Biochemist: A tyrosine on one of the target's helices stands out, with binder prolines and a phenylalanine gathered around it. The target is an NADPH-dependent FMN reductase from Actinomycetes, and the binder is a 63-residue minibinder.

Target sequence: MSKLLIVHHTVSPATSEILDAAKSAFDLEELSDVEVIARPALVASAIDTLEADGVVLLTPVNIGYLSGAMKHYFDQIYYPCLDATKKLPFAAVLHSNLDASGALRALDAITTGMEWTQVAEPLLVTGAIDAGVREQITELAGTVGAYAAGLID

Starting binder: SNKYGFDDEAEYKMFIKLFKEDPPKFFKLYDQMEQLAEENPGLSPAELLSLFIDTYPEYKEYL

Backbone model:
């Protein structure tokens, strides 16, 4: 059974809606054999990451920078995972009321150094989570899930 | 000002190089840049990077 890890920093109604939208991707019958493991970024471990067949990153942005929780996750897991998670499929949703480009550059530098594979464009969300944004989040998470399940390459 | 003439991609290239070569130092650099940005609002990425290198010249080798 394929495992899809969601690493999230949920601190607001908007980030809670982002998490719910990402989880709902796996209500699809085509993805029903994917086990979804949702972990707060402060709790997600190297073991969670080593066992994952795909990773979805859900985080707010702190004044143009990655949240402290998401930075902590990568600081904890990079060394144990560096050689063992090459080509791990991933995608990210960033929620910000301001420019998120700095956070995205840092995330891209880290995931590039870990040789993870970006399988969907990062989704930069500003403000409220409307139905269109929810659909984009669900589609992003489902894409990572499909790569994790070996349904697409 | 942009004392060193950095382009808009200089920060990203430094992040790529530093994380590949020394991840613990990358996380330290990232915290230092975040703090400097908070102390100096309104700088462009190139201006912030110039100030950063003046403040922490040890990172110049990753450019």
């Amino acid at each position: 059974m394929s495992k899809l890890l969601i690493v999230h920093h949920t601190v607001s109604p908007a980030t809670s809606e982002i998490l719910d939208a990402a989880k709902s991707a796996f209500d699809l019958e085509e993805l029903s054999d994917v086990e979804v493991i949702a972990r707060p970024a402060l709790v997600a471990s190297a073991i969670d990451t080593l066992e994952a067949d795909g990773v979805v990153l859900l985080t707010p942005v702190n004044i143009g920078y990655l949240s402290g929780a998401m930075k902590h996750y990568f600081d904890q897991i990079y060394y144990p995972c560096l050689d063992a998670t090459k080509k791990l499929p991933f995608a990210a949703v960033l929620h910000s009321n301001l420019d998120a480009s700095g956070a995205l550059r840092a995330l891209d530098a880290i995931t590039t150094g870990m040789e993870w594979t970006q399988v969907a464009e990062p989704l930069l969300v500003t403000g409220a989570i409307d139905a269109g944004v929810r659909e984009q989040i669900t589609e992003l998470a489902g894409t990572v899930g499909a790569y994790a399940a070996g349904l697409i390459d | 000002s942009n004392k060193y003439g950095f382009d808009d991609e200089a920060e990203y290239k430094m992040f790529i190089k530093l994380f590949k070569e020394d991840p613990p130092k990358f996380f330290k650099l990232y915290d230092q840049m975040e703090q400097l940005a908070e102390e100096n609002p309104g700088l462009s990425p190139a201006e912030l990077l110039s100030l950063f290198i003046d403040t922490y010249p040890e990172y110049k080798e990753y450019l």

How do they meet?

Structural biologist: All structures and outcomes here are computed, not measured, with binding inferred from modelled complexes. That tyrosine is target Y78, met by P23, P24 and F27 of binder helix 2. Further along, binder Y30 reaches the target loop carrying Y65 and L66. Binder helix 1 lays Y12, F15, I16 and F19 along the target helix from R105 to M114. Each mutant alters the binder and is compared with the baseline, the best design so far.

Biochemist: What does F15L/P23F do?

Structural biologist: It underperforms badly in silico. F15 rests against target A106, which leucine only grazes. F23 keeps target Y78 and adds D75, but binder P24 loses Y78, and Y12 loses its hydrogen bond to target D108. Either change could be responsible.

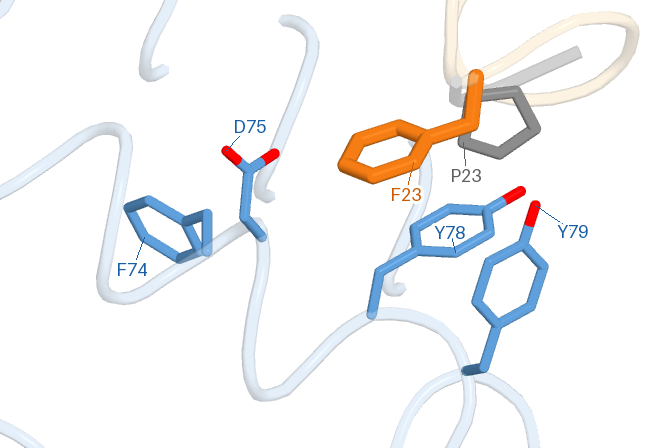
P23F near target F74, D75, Y78 and Y79, with the old side chain gray, the new one orange and target residues blue. These views use one predicted model apiece and draw its polar contacts as dashes; the description keeps to bonds found in a majority of the models.

Biochemist: And D8E/I16K, in helix 1?

Structural biologist: This mutant outperforms the start in silico and becomes the baseline. Position 8 has no stable target contact either way, while K16 keeps isoleucine's contact with target A109 and drops T112. The contacts don't explain the gain.

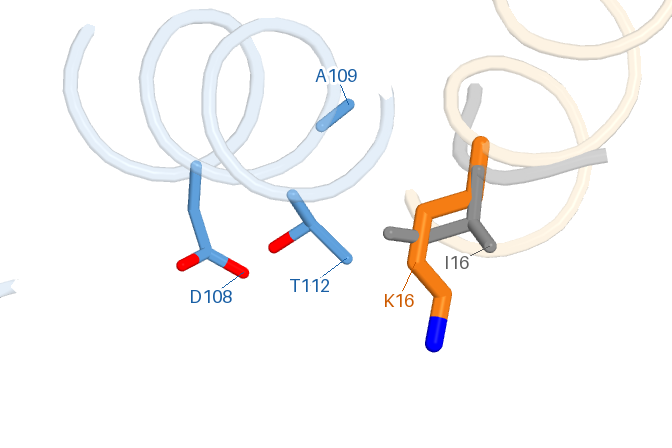
I16K beside target D108, A109 and T112.

Biochemist: How about F15M/F26L?

Structural biologist: It is predicted to be very harmful. M15 retains target A106 and adds R105, but L26 scarcely reaches target I110, where F26 sits. Binder Y30 also loses its hydrogen bond to the target L66 backbone. The rings may help seat both helices, though their effects aren't separated.

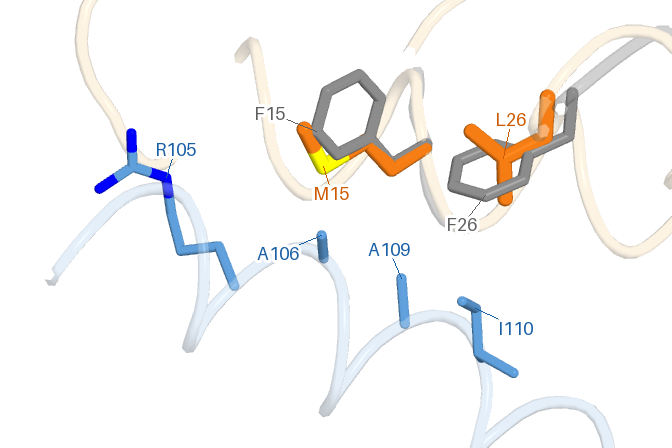
F15M/F26L with target R105, A106, A109 and I110.

Biochemist: What happens with F19Y/Y30T?

Structural biologist: It falls far below the baseline in silico, with no reliable placement on the target. F19 normally covers target I110, G113 and M114, a nonpolar patch where a hydroxyl may be costly. Threonine is probably too short to replace Y30 against target Y65, K71 and A106.

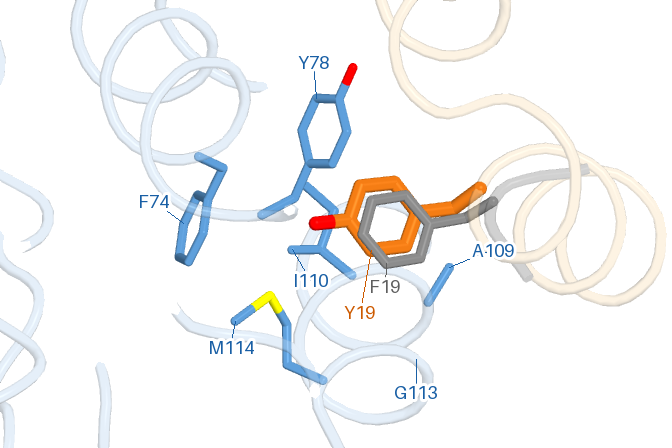
F19Y among target Y78, I110, G113 and M114.

Biochemist: And arginines in helix 2, F27R/Y30R?

Structural biologist: The prediction is severe harm, and the binding mode becomes uncertain. Baseline F27 nestles among target F74, D75, Y78 and I110. Despite the nearby aspartate, arginines would plausibly bury charge in a largely hydrophobic site and repel target K71.

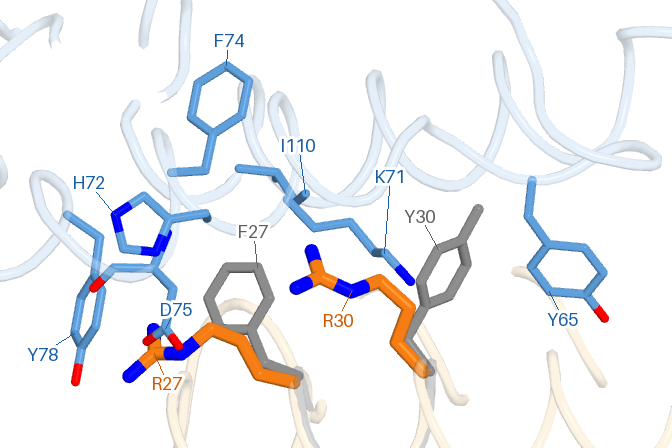
F27R/Y30R laid onto the baseline's pose, near target Y65, K71, F74, D75 and Y78.

Biochemist: What about E11Q/K16R?

Structural biologist: It underperforms by a wide margin in silico. Baseline E11 only brushes target R105, whereas Q11 hydrogen-bonds to it, and R16 touches target A109 as lysine does. Those contacts don't account for the loss, though removing negative charge near R105 might contribute.

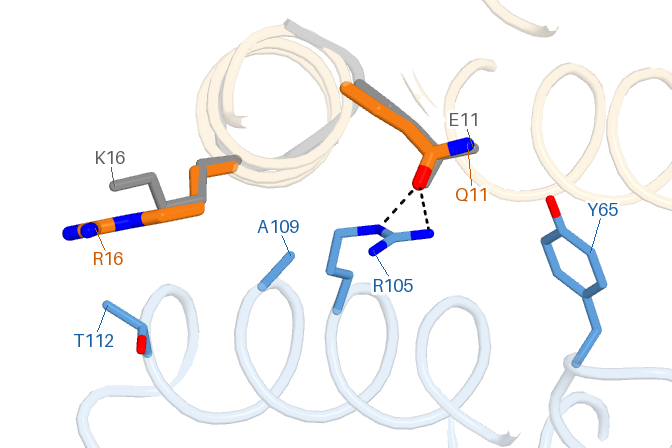
E11Q/K16R with target Y65, R105, A109 and T112.

Biochemist: Further along helix 2, M33L/E38F?

Structural biologist: It is predicted to be harmless but no help, so the baseline stays. L33 loosens methionine's contact with target Y65, F38 gives up a glancing touch on target N62 and I63, and binder E34 loses a salt bridge to target K71. This edge seems tolerant.

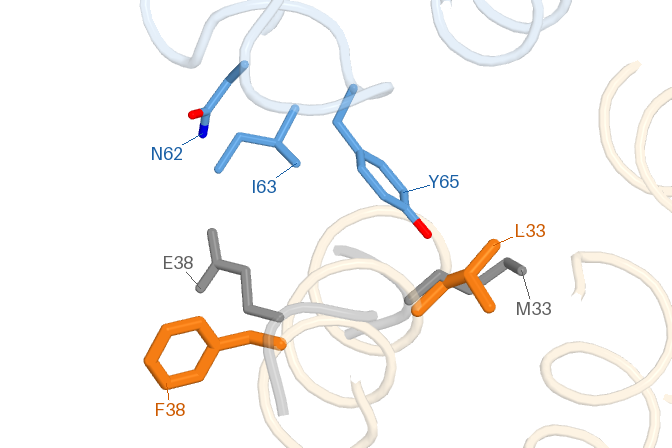
M33L/E38F beside target N62, I63 and Y65.

Biochemist: How does K20D/E34L fare?

Structural biologist: It comes out about level in silico and isn't kept. Position 20, in helix 1, only skims target G113 either way. L34 keeps target Y65 and trades glutamate's bonds to N62 and K71 for contact with I63, so nonpolar packing may offset the polar losses.

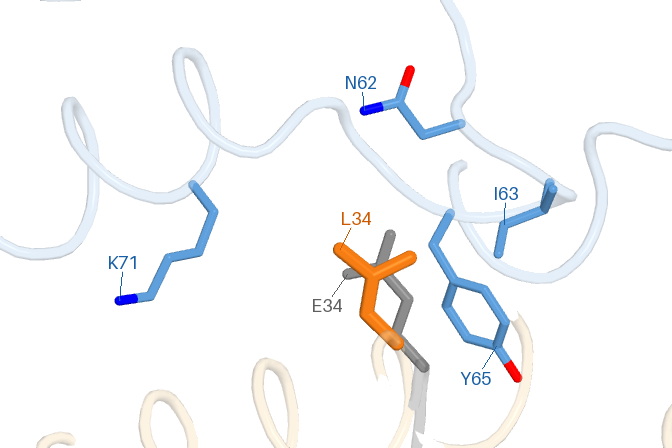
E34L with target N62, I63, Y65 and K71.

Biochemist: And F19Y/D31E?

Structural biologist: Strongly harmful, by prediction, with no trustworthy complex. D31, in helix 2, forms a salt bridge with target K71 that a longer acid might fit less well. Both mutants containing F19Y lose their placement, which casts suspicion on the hydroxyl, but neither isolates it.

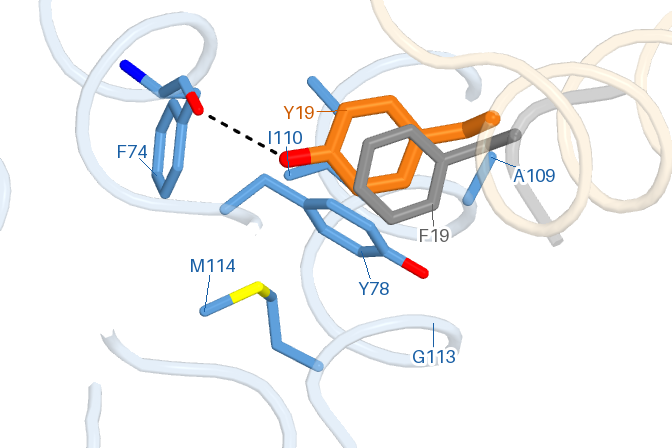
F19Y near target F74, A109, I110, G113 and M114.

Biochemist: What comes of Y12E/P23R?

Structural biologist: It greatly underperforms in silico and cannot be placed with confidence. Y12 lies against target R105, D108 and A109, hydrogen-bonding to D108, which glutamate would probably repel. Arginine also replaces the compact proline ring that meets target Y78.

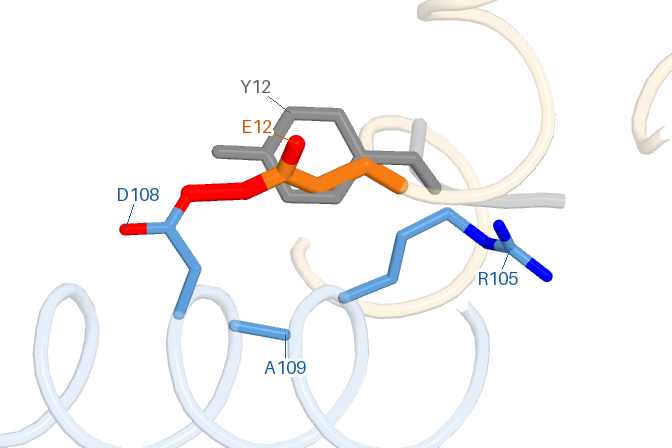
Y12E beside target R105, D108 and A109.

Biochemist: What about the valines of K16V/F27V?

Structural biologist: They are predicted to do great harm, leaving no dependable pose. K16 contacts only target A109, whereas F27 spans target F74, Y78 and I110 on separate helices. Valine likely leaves that space unfilled, and it is also a relatively poor helix former.

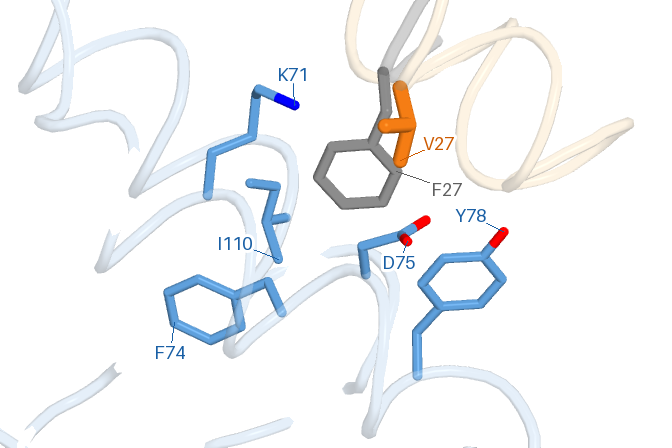
F27V among target K71, F74, D75, Y78 and I110.

Biochemist: And F19D/S50E?

Structural biologist: This mutant underperforms severely in silico, and its position on the target is unresolved. S50, in helix 3, makes no lasting target contact, so the likelier cause is a charged aspartate replacing F19 over target I110 and M114.

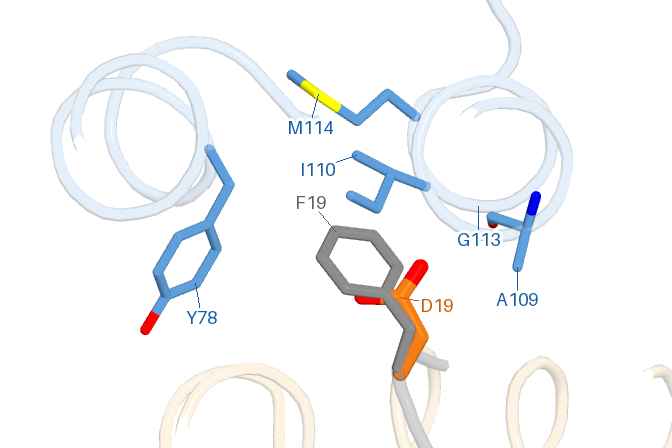
F19D laid onto the baseline's pose, near target Y78, I110, G113 and M114.

Biochemist: In helix 3, what does F52L/T55K do?

Structural biologist: It is predicted to be helpful, and both changes join the baseline. Neither position engages the target before or after. Elsewhere, binder E8 gains a salt bridge to target R105 and Y30 settles against target L66, while Y12 loses target A109. Any benefit is presumably indirect.

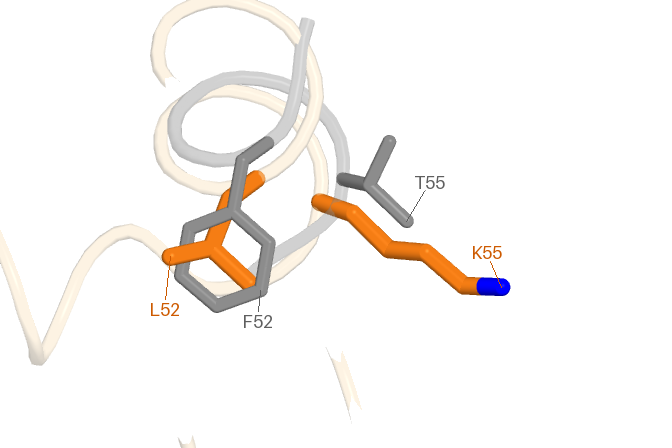
F52L/T55K, with no target residue close enough to draw.

Biochemist: How about Y12A/P24E?

Structural biologist: It trails the baseline badly in silico. A12 still touches target R105 but cannot hydrogen-bond to D108, and E24 hardly meets target Y78. Binder F15 also slips off target A106. A new salt bridge from K16 to target D108 apparently cannot compensate.

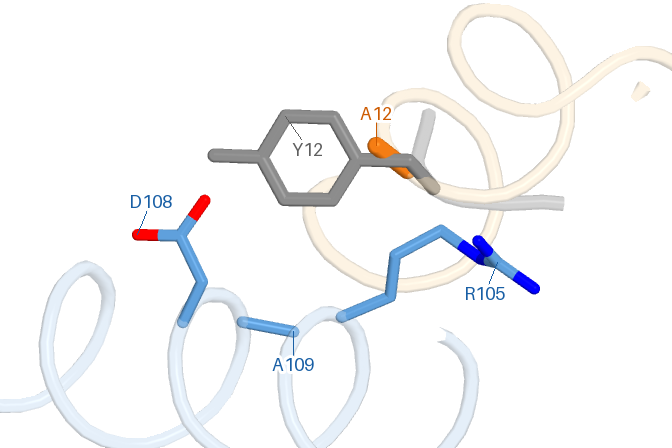
Y12A with target R105, D108 and A109.

Biochemist: And A46G/E58Q?

Structural biologist: It outperforms the baseline in silico and is carried forward. Position 46, in helix 3, and position 58, in a loop, have no persistent target contact in either form. Binder Y12 regains target A109, but the contacts offer little further explanation.

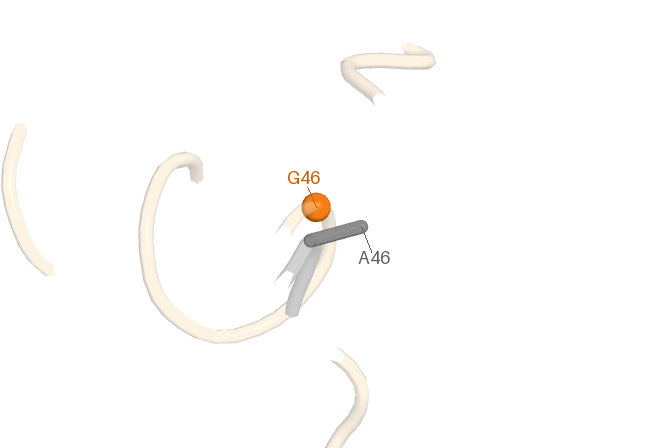
A46G, with no target residue near enough to show.

Biochemist: What does F15L/Y30F give?

Structural biologist: A large predicted loss. L15 touches target R105 instead of A106. F30 still contacts target Y65 and A106 but lacks the hydroxyl that bonds to the L66 backbone. That bond may matter, although every mutant replacing F15 also underperforms, so the blame can't be assigned.

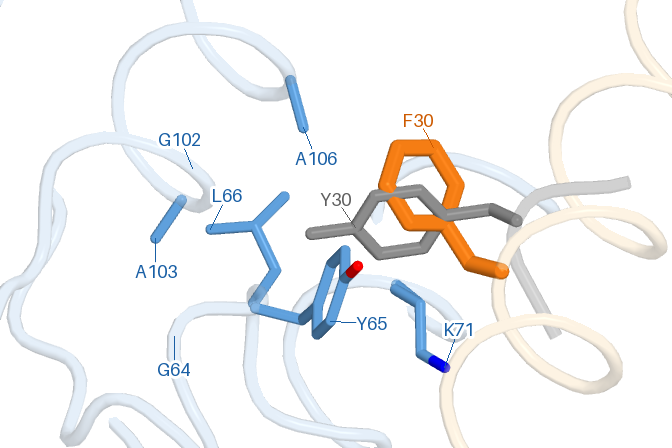
Y30F near target Y65, L66, K71 and A106.

Biochemist: Which design comes out best overall?

Structural biologist: The one carrying D8E/I16K/A46G/F52L/T55K/E58Q, which far outperforms the start in silico.

Final binder: SNKYGFDEEAEYKMFKKLFKEDPPKFFKLYDQMEQLAEENPGLSPGELLSLLIDKYPQYKEYL

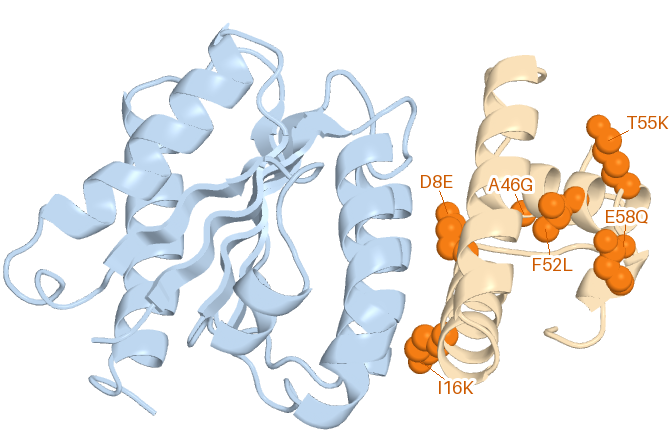
The final complex, with the target pale blue, the binder pale orange and side chains that differ from the start as orange spheres.

Biochemist: So what does this target want from a binder?

Structural biologist: The predictions favor an aromatic face: binder F15 on target A106, F19 over I110, G113 and M114, F26 on I110, and F27 against F74 and Y78, with binder P23 and P24 also meeting Y78. They favor tyrosine where the hydroxyl has a partner, as Y12 has in target D108 and Y30 in the target L66 backbone. Acidic side chains border that face, with E8 and E11 near target R105 and D31 paired with target K71.

Binder positions 20, 33, 34 and 38 tolerate the substitutions tried, and the predicted gains come from the rim or outside the interface. Because the changes come in pairs, each residue's role remains an inference. On that evidence, the predictions favor keeping the central rings intact, and they disfavor shrinking them, replacing them with charges or adding a hydroxyl at position 19.